Scientist: The target is a MoaD/ThiS family protein from a Gammaproteobacteria bacterium: MAVVILQSDFARRHTGGQTTLEVNASDYGSLLAVLDRRYPGLAVSLGVGMAVAIDGEIFPTPLLQAVGPDSEVHFLPVIGGG

The starting nanobody, numbered sequentially, is: EVQLVESGGGLVQAGDSLRLSCTASGRTLSGYLVAWFRQAPGKEREFVSVIYLVNGEADYADSVRGRFSISADSAKNTVYLQMNSLKPEDTAVYYCAVADTFYGGKLPDEDAYDHWGQGTQVTVSS

Predicted complex (target, then binder):
Amino acid sequence: MAVVILQSDFARRHTGGQTTLEVNASDYGSLLAVLDRRYPGLAVSLGVGMAVAIDGEIFPTPLLQAVGPDSEVHFLPVIGGG
Amino acid sequence: EVQLVESGGGLVQAGDSLRLSCTASGRTLSGYLVAWFRQAPGKEREFVSVIYLVNGEADYADSVRGRFSISADSAKNTVYLQMNSLKPEDTAVYYCAVADTFYGGKLPDEDAYDHWGQGTQVTVSS
């Protein structure tokens, strides 16, 4: 299962405080769909002011990016001006 | 049950633009991953583009990145593929597809998608 890591304040607002989520998915787009099914509206919230890092690399258009069973997916706030 | 109908194909010259439409009936597309694939004569069907309608994120095969744009109009239950700077190698039947129920496939793989349209022919002459 890939591991999704969220900021504490975001998790408090959107996942009941869970900062670490396990997801079975083969790419980032599938991972988002699973997360949004689990927490309706989460995919929209994750797109606001966040960058995504998959296994330590940031991707501007990550939908097709592969996600493996040992992957770590971090959602990190984008500080103004990018 | 969702049903998909593609339209907007045709014969154009290299360098022209076309916009394809994929209109759904039976169910709204608002929660879906929607993709375009294409199949040229004698070739395997290949991934073109995908949009996640929940948040509007999109991605593209490298061969079309920067030339094609995928978008949606939820009021019309329709996904579009804007194809600019068309080349003869873009000649294919274009199919839209939706991933209705998520299971762990990859978005560029045909197996990720549960429902397919009949296709619309795009022919680009030099």

Colleague: All structures and binding changes here are computed, not measured.

Scientist: Do V50F and Y52H together do anything to binding?

Colleague: Yes, they weaken predicted binding greatly. In CDR2, Tyr52 rests against the target's Leu32, Ala33 and Ala43, while Val50 grazes its Leu63 and Leu64. The variant has no reliable pose, and either mutation could be responsible.

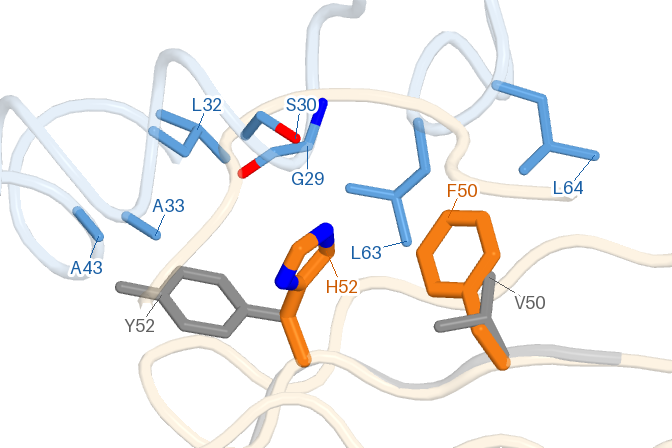
V50F and Y52H overlaid on the earlier pose near target Ala33 and Leu63, with old side chains gray, new ones orange and target residues blue. These views use one predicted model apiece and draw its polar contacts as dashes; the discussion ignores those that don't recur across predictions.

Scientist: With Y52V and V54H, would the complex be more or less stable?

Colleague: Far less stable in the model, with no dependable pose. Valine may be too short to replace Tyr52, though histidine also changes CDR2 beside the target's Asp36, Ala43 and Val44.

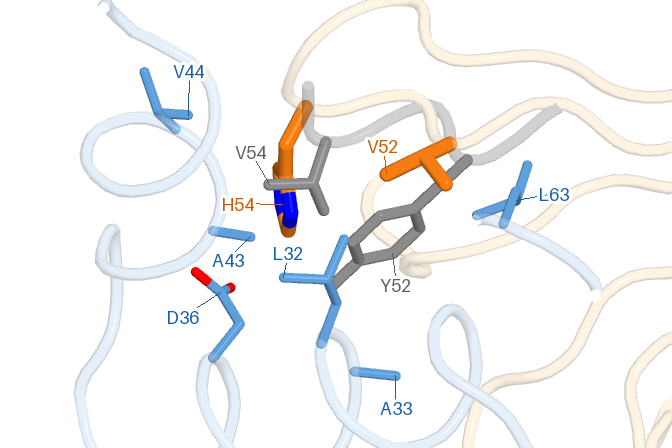
Y52V and V54H near target Leu32, Asp36 and Ala43.

Scientist: Would you expect F102Q to loosen the binder's hold?

Colleague: No, the predicted hold tightens, making this the template. In CDR3, Phe102 lies against the target's Ser30, whereas glutamine just reaches its Arg37. A polar side chain may suit these surroundings, but so light a contact explains little.

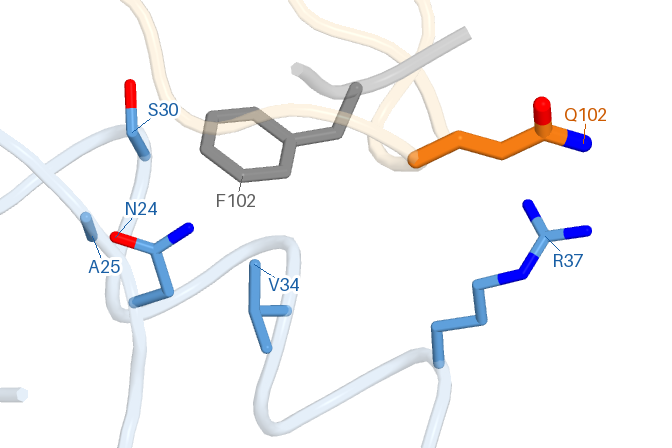
F102Q near target Ser30, Val34 and Arg37.

Scientist: Does V54Y with G105R gain or lose affinity?

Colleague: It loses much predicted affinity and has no convincing pose. In the template, Val54 meets the target's Asp36, and CDR3's Gly105 backbone hydrogen-bonds to its Ser30. Either larger residue might crowd the interface.

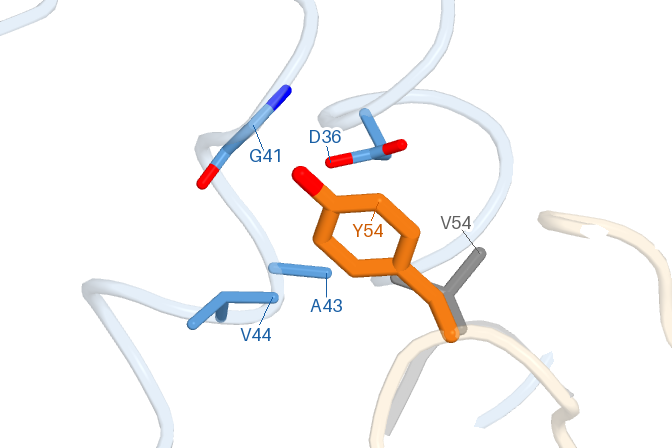
V54Y near target Asp36, Ala43 and Val44.

Scientist: Do D59G, T101V and G105P affect binding?

Colleague: Not really, they're predicted to be neutral. Removing CDR2's Asp59 side chain costs a hydrogen bond to the target's Leu64 backbone. In CDR3, Val101 stays against target Ala33 and adds a backbone bond to Arg37, Pro105 keeps the bond to Ser30, and Gly104 gains one to Ser26. These may cancel out. The template stays.

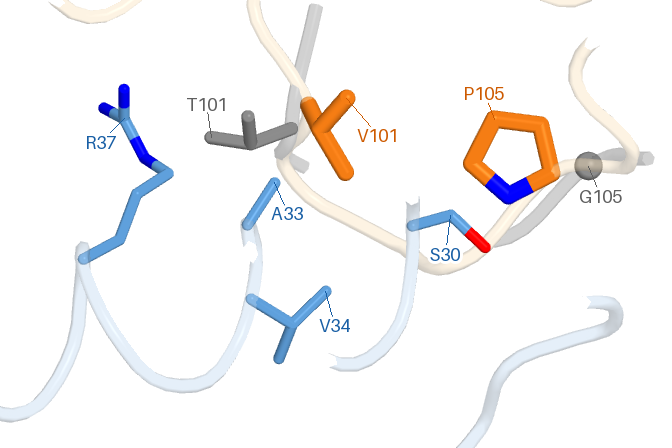
T101V and G105P near target Ser30, Ala33 and Arg37.

Scientist: Would Y52R alone make the complex more or less stable?

Colleague: Much less stable, by prediction, with no credible pose. This isolates position 52. The target's Leu32, Ala33 and Ala43 form a nonpolar patch that probably suits an aromatic ring better than a flexible, charged chain.

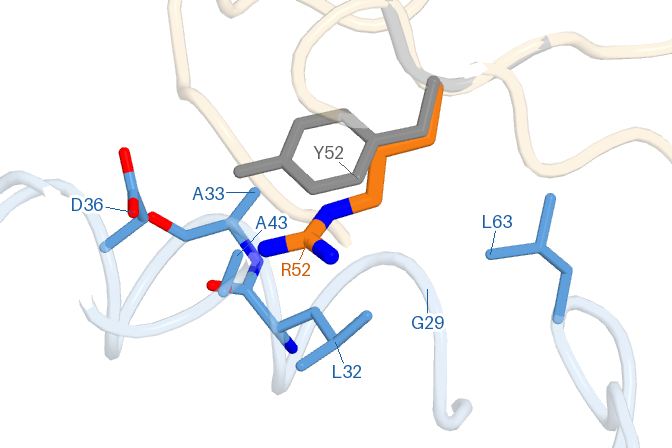
Y52R overlaid on the earlier pose near target Leu32, Ala33 and Ala43.

Scientist: Would Y103N with K106P loosen the hold?

Colleague: No, the modelled hold tightens, and both enter the template. Neither residue at 103 touches the target consistently. Pro106 sits against target Ser26 as lysine does, and the binder's Gly104 gains a backbone-to-backbone hydrogen bond there. Proline may steady CDR3, but its share is unknown.

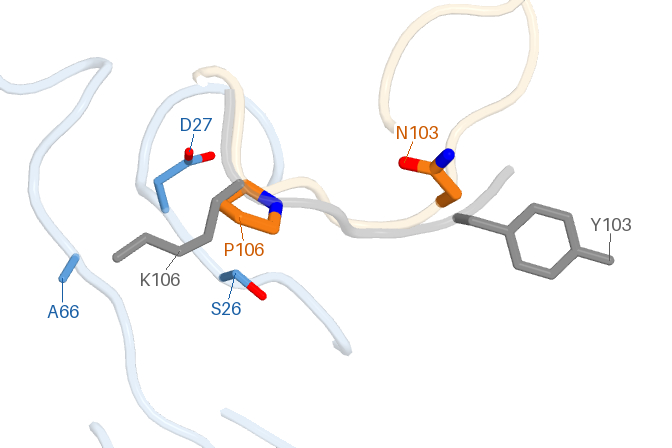
Y103N and K106P near target Ser26 and Asp27.

Scientist: Does A99D with L107Y gain or lose affinity?

Colleague: Predicted affinity falls sharply, and the pose is uncertain. CDR3's Leu107 fits against the target's Asp27, Gly29 and Leu64, with a backbone bond to Asp27. Tyrosine may be too bulky there, or aspartate may disturb the loop at 99, where alanine makes no lasting target contact.

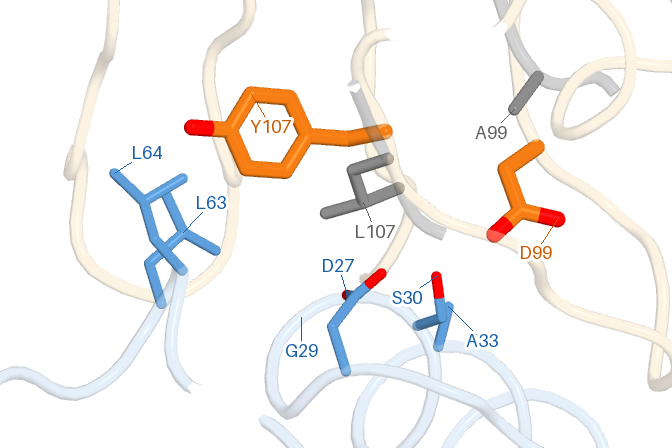
A99D and L107Y near target Asp27, Gly29 and Leu64.

Scientist: Do T28S, E57D and G105K do anything to binding?

Colleague: Yes, they strengthen predicted binding and join the template. CDR1 position 28 still lacks steady contact, and the shorter Asp57 in CDR2 stays against target Leu63. Lys105 only brushes target Ser26 and Ser30, losing glycine's bond to Ser30, and Gly104 loses its backbone-to-backbone bond with Ser26. The contacts don't explain the gain.

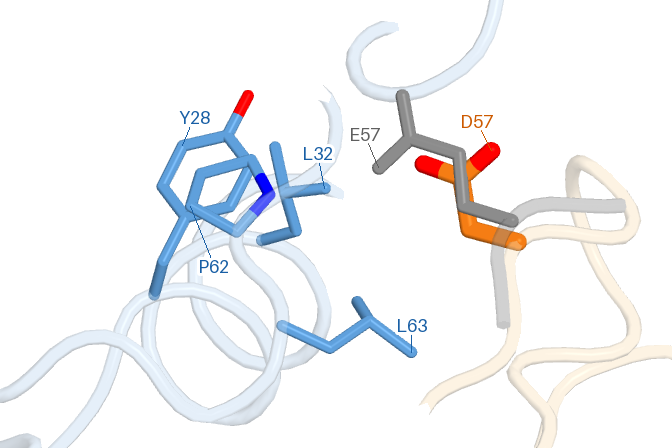
E57D near target Pro62 and Leu63.

Scientist: With G104N, would the complex be more or less stable?

Colleague: Less stable in the model. Gly104 still has a hydrogen bond from its backbone to target Ser26. Asparagine keeps it, adds bonds to target Asn24 and Ser26, and touches Ala25. Elsewhere, Thr101 gains contact with target Ala33, but three contacts disappear: binder Leu33 with target Ala33, Tyr52 with target Leu63, and Asp100's backbone bond to target Arg37. The local gains may come at the cost of shifting the binder.

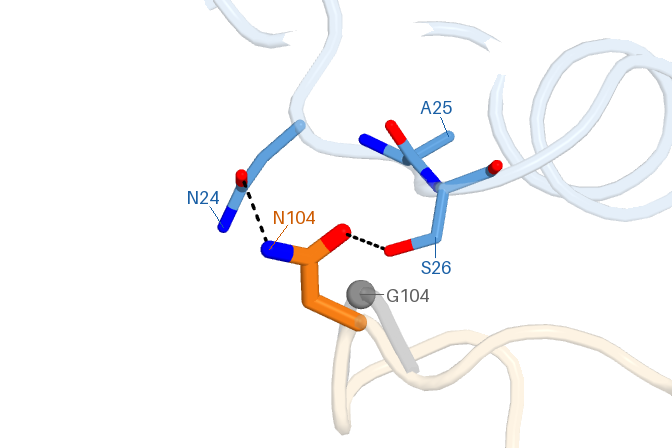
G104N near target Asn24, Ala25 and Ser26.

Scientist: Would you expect Y32H, N55S and G104D to loosen the hold?

Colleague: Yes, the predicted hold loosens greatly. CDR1's Tyr32 grazes target Arg37, which histidine doesn't reliably do. CDR2's Asn55 brushes target Leu32 and Ala43, serine only Ala43. Asp104 keeps the backbone bond to target Ser26. Losing glycine may matter again, but these small contact changes don't explain the drop.

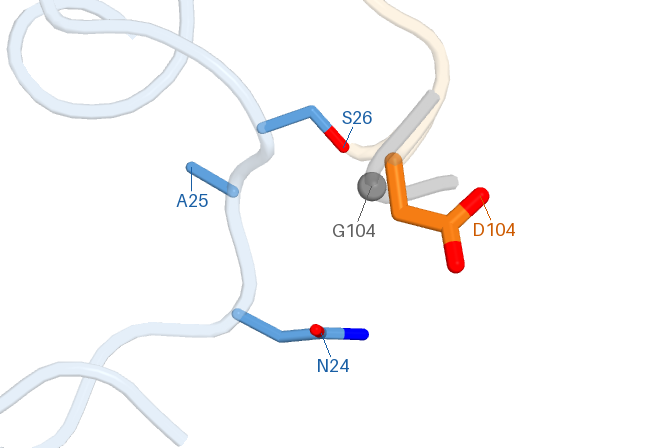
G104D near target Asn24, Ala25 and Ser26.

Scientist: Does the variant with L33F, Q102F and P106K gain or lose affinity?

Colleague: It loses predicted affinity. In this template, Gln102 hydrogen-bonds to the target's Ala33 backbone and lies against Val34 and Arg37. Phenylalanine touches Ala33 and Arg37 but cannot make that bond. CDR1's Phe33 adds contact with target Gly29, and Lys106 stays on Ser26. Asn55 gains target Val44, while the Tyr52 contact with Leu63 and Asp100 backbone bond to Arg37 disappear. Two mutations reverse earlier ones, which plausibly contributes.

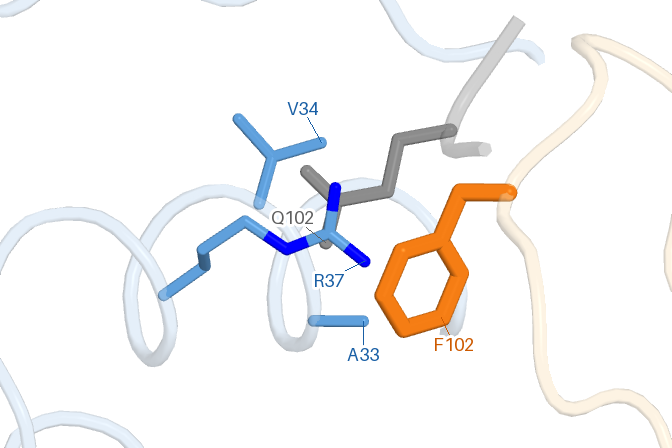
Q102F near target Ala33, Val34 and Arg37.

Scientist: Do Y52I and L107E change binding?

Colleague: Yes, predicted binding is far weaker, with no trustworthy pose. Isoleucine lacks the ring that spans target Leu32, Ala33, Ala43 and Leu63, and glutamate would put negative charge near target Asp27. Either could hurt.

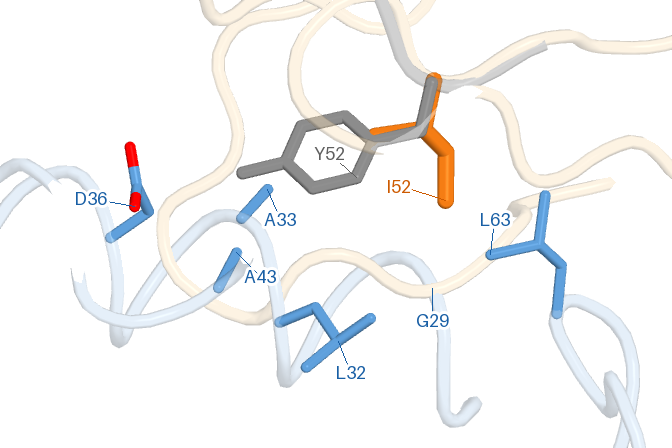
Y52I overlaid on the earlier pose near target Leu32, Ala43 and Leu63.

Scientist: Would Y52W with L107N make the complex more or less stable?

Colleague: Far less stable, as modelled, and the pose is unresolved. Tryptophan is aromatic but may be too large for Tyr52's site, while asparagine removes Leu107's hydrophobic surface beside target Leu64. Their effects can't be separated.

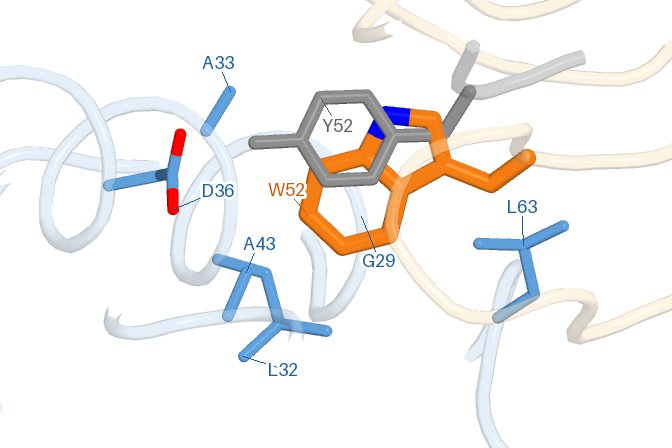
Y52W near target Leu32, Ala33 and Leu63.

Scientist: Would L107V alone loosen the hold?

Colleague: Yes, the computed hold is much looser. Yet valine keeps the backbone bond to target Asp27 and still touches Asp27, Gly29 and Leu64. Val54 even gains target Ala43, and Gly104 regains its backbone-to-backbone bond with Ser26. The contacts don't show why it suffers, though a shorter, branched side chain may fill the space poorly.

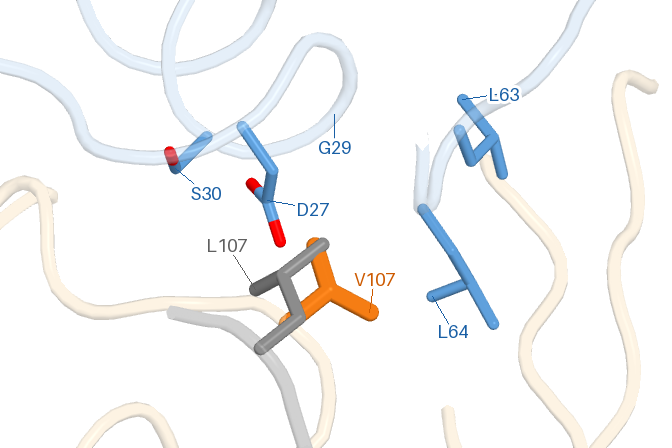
L107V near target Asp27, Gly29 and Leu64.

Scientist: Do A58V, G104Y and K105Y gain or lose affinity?

Colleague: They lose a great deal of predicted affinity. CDR2's Val58 skims target Thr61 as well as Leu63. Tyr104 adds contact with target Asn24, while Tyr105, like lysine, hardly meets Ser26 and Ser30. Binder Leu33 leaves target Ala33, and Asp100 loses its backbone bond to Arg37. G104N causes both losses too, suggesting that a side chain at 104 can unseat the binder.

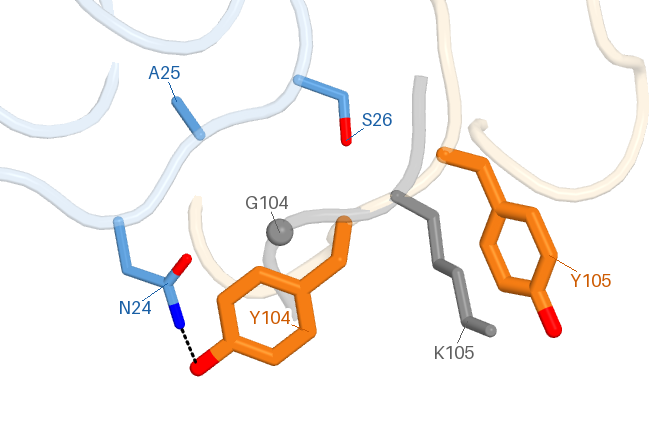
G104Y and K105Y near target Asn24, Ala25 and Ser26.

Scientist: Do L33D, Y52N and G104P do anything to binding?

Colleague: Yes, they weaken predicted binding severely, leaving no reliable pose. Binder Leu33 and Tyr52 both cover target Ala33, and polar replacements probably suit that surface poorly. Proline also restricts the backbone that bonds to target Ser26. No single cause stands out.

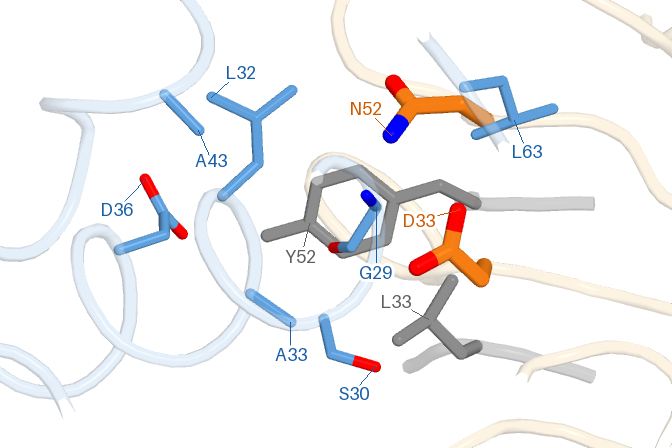
L33D and Y52N near target Leu32, Ala33 and Ala43.

Scientist: Which design is best overall?

Colleague: The template from trial 9, carrying T28S, E57D, F102Q, Y103N, G105K and K106P. Its modelled interface is confident, and its predicted binding is far better than the starting design's.

Its sequence is: EVQLVESGGGLVQAGDSLRLSCTASGRSLSGYLVAWFRQAPGKEREFVSVIYLVNGDADYADSVRGRFSISADSAKNTVYLQMNSLKPEDTAVYYCAVADTQNGKPLPDEDAYDHWGQGTQVTVSS

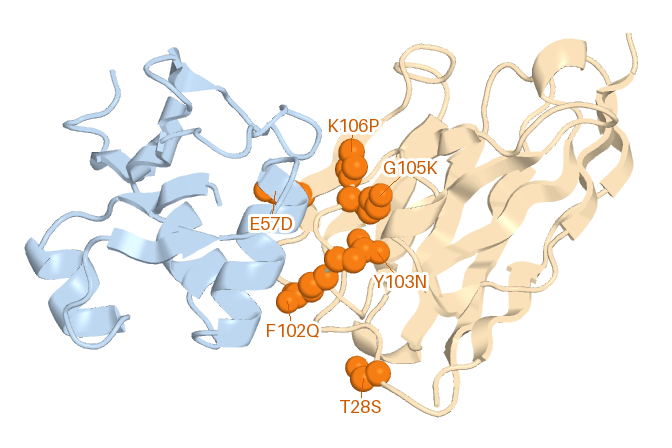
The final complex, with the target pale blue, the binder pale orange and mutated side chains as orange spheres.

Scientist: What does this target want from a binder?

Colleague: The predictions favor tyrosine at binder position 52, over the target's Leu32, Ala33, Ala43 and Leu63, and leucine at 107, against its Asp27, Gly29 and Leu64. Every variant replacing either fares far worse, although only Y52R and L107V are isolated. They also favor glutamine over phenylalanine at 102, beside the target's Ala33 and Arg37, and glycine at 104, beside its Ser26.

Supporting these, binder Phe47, Asp59 and Pro108 meet target Leu64, Asp57 meets Leu63, Pro106 meets Ser26, and Asp100 forms a salt bridge with Arg37. The predictions argue against placing charge at 52, shortening Leu107, or adding a side chain at 104, even one that makes new hydrogen bonds.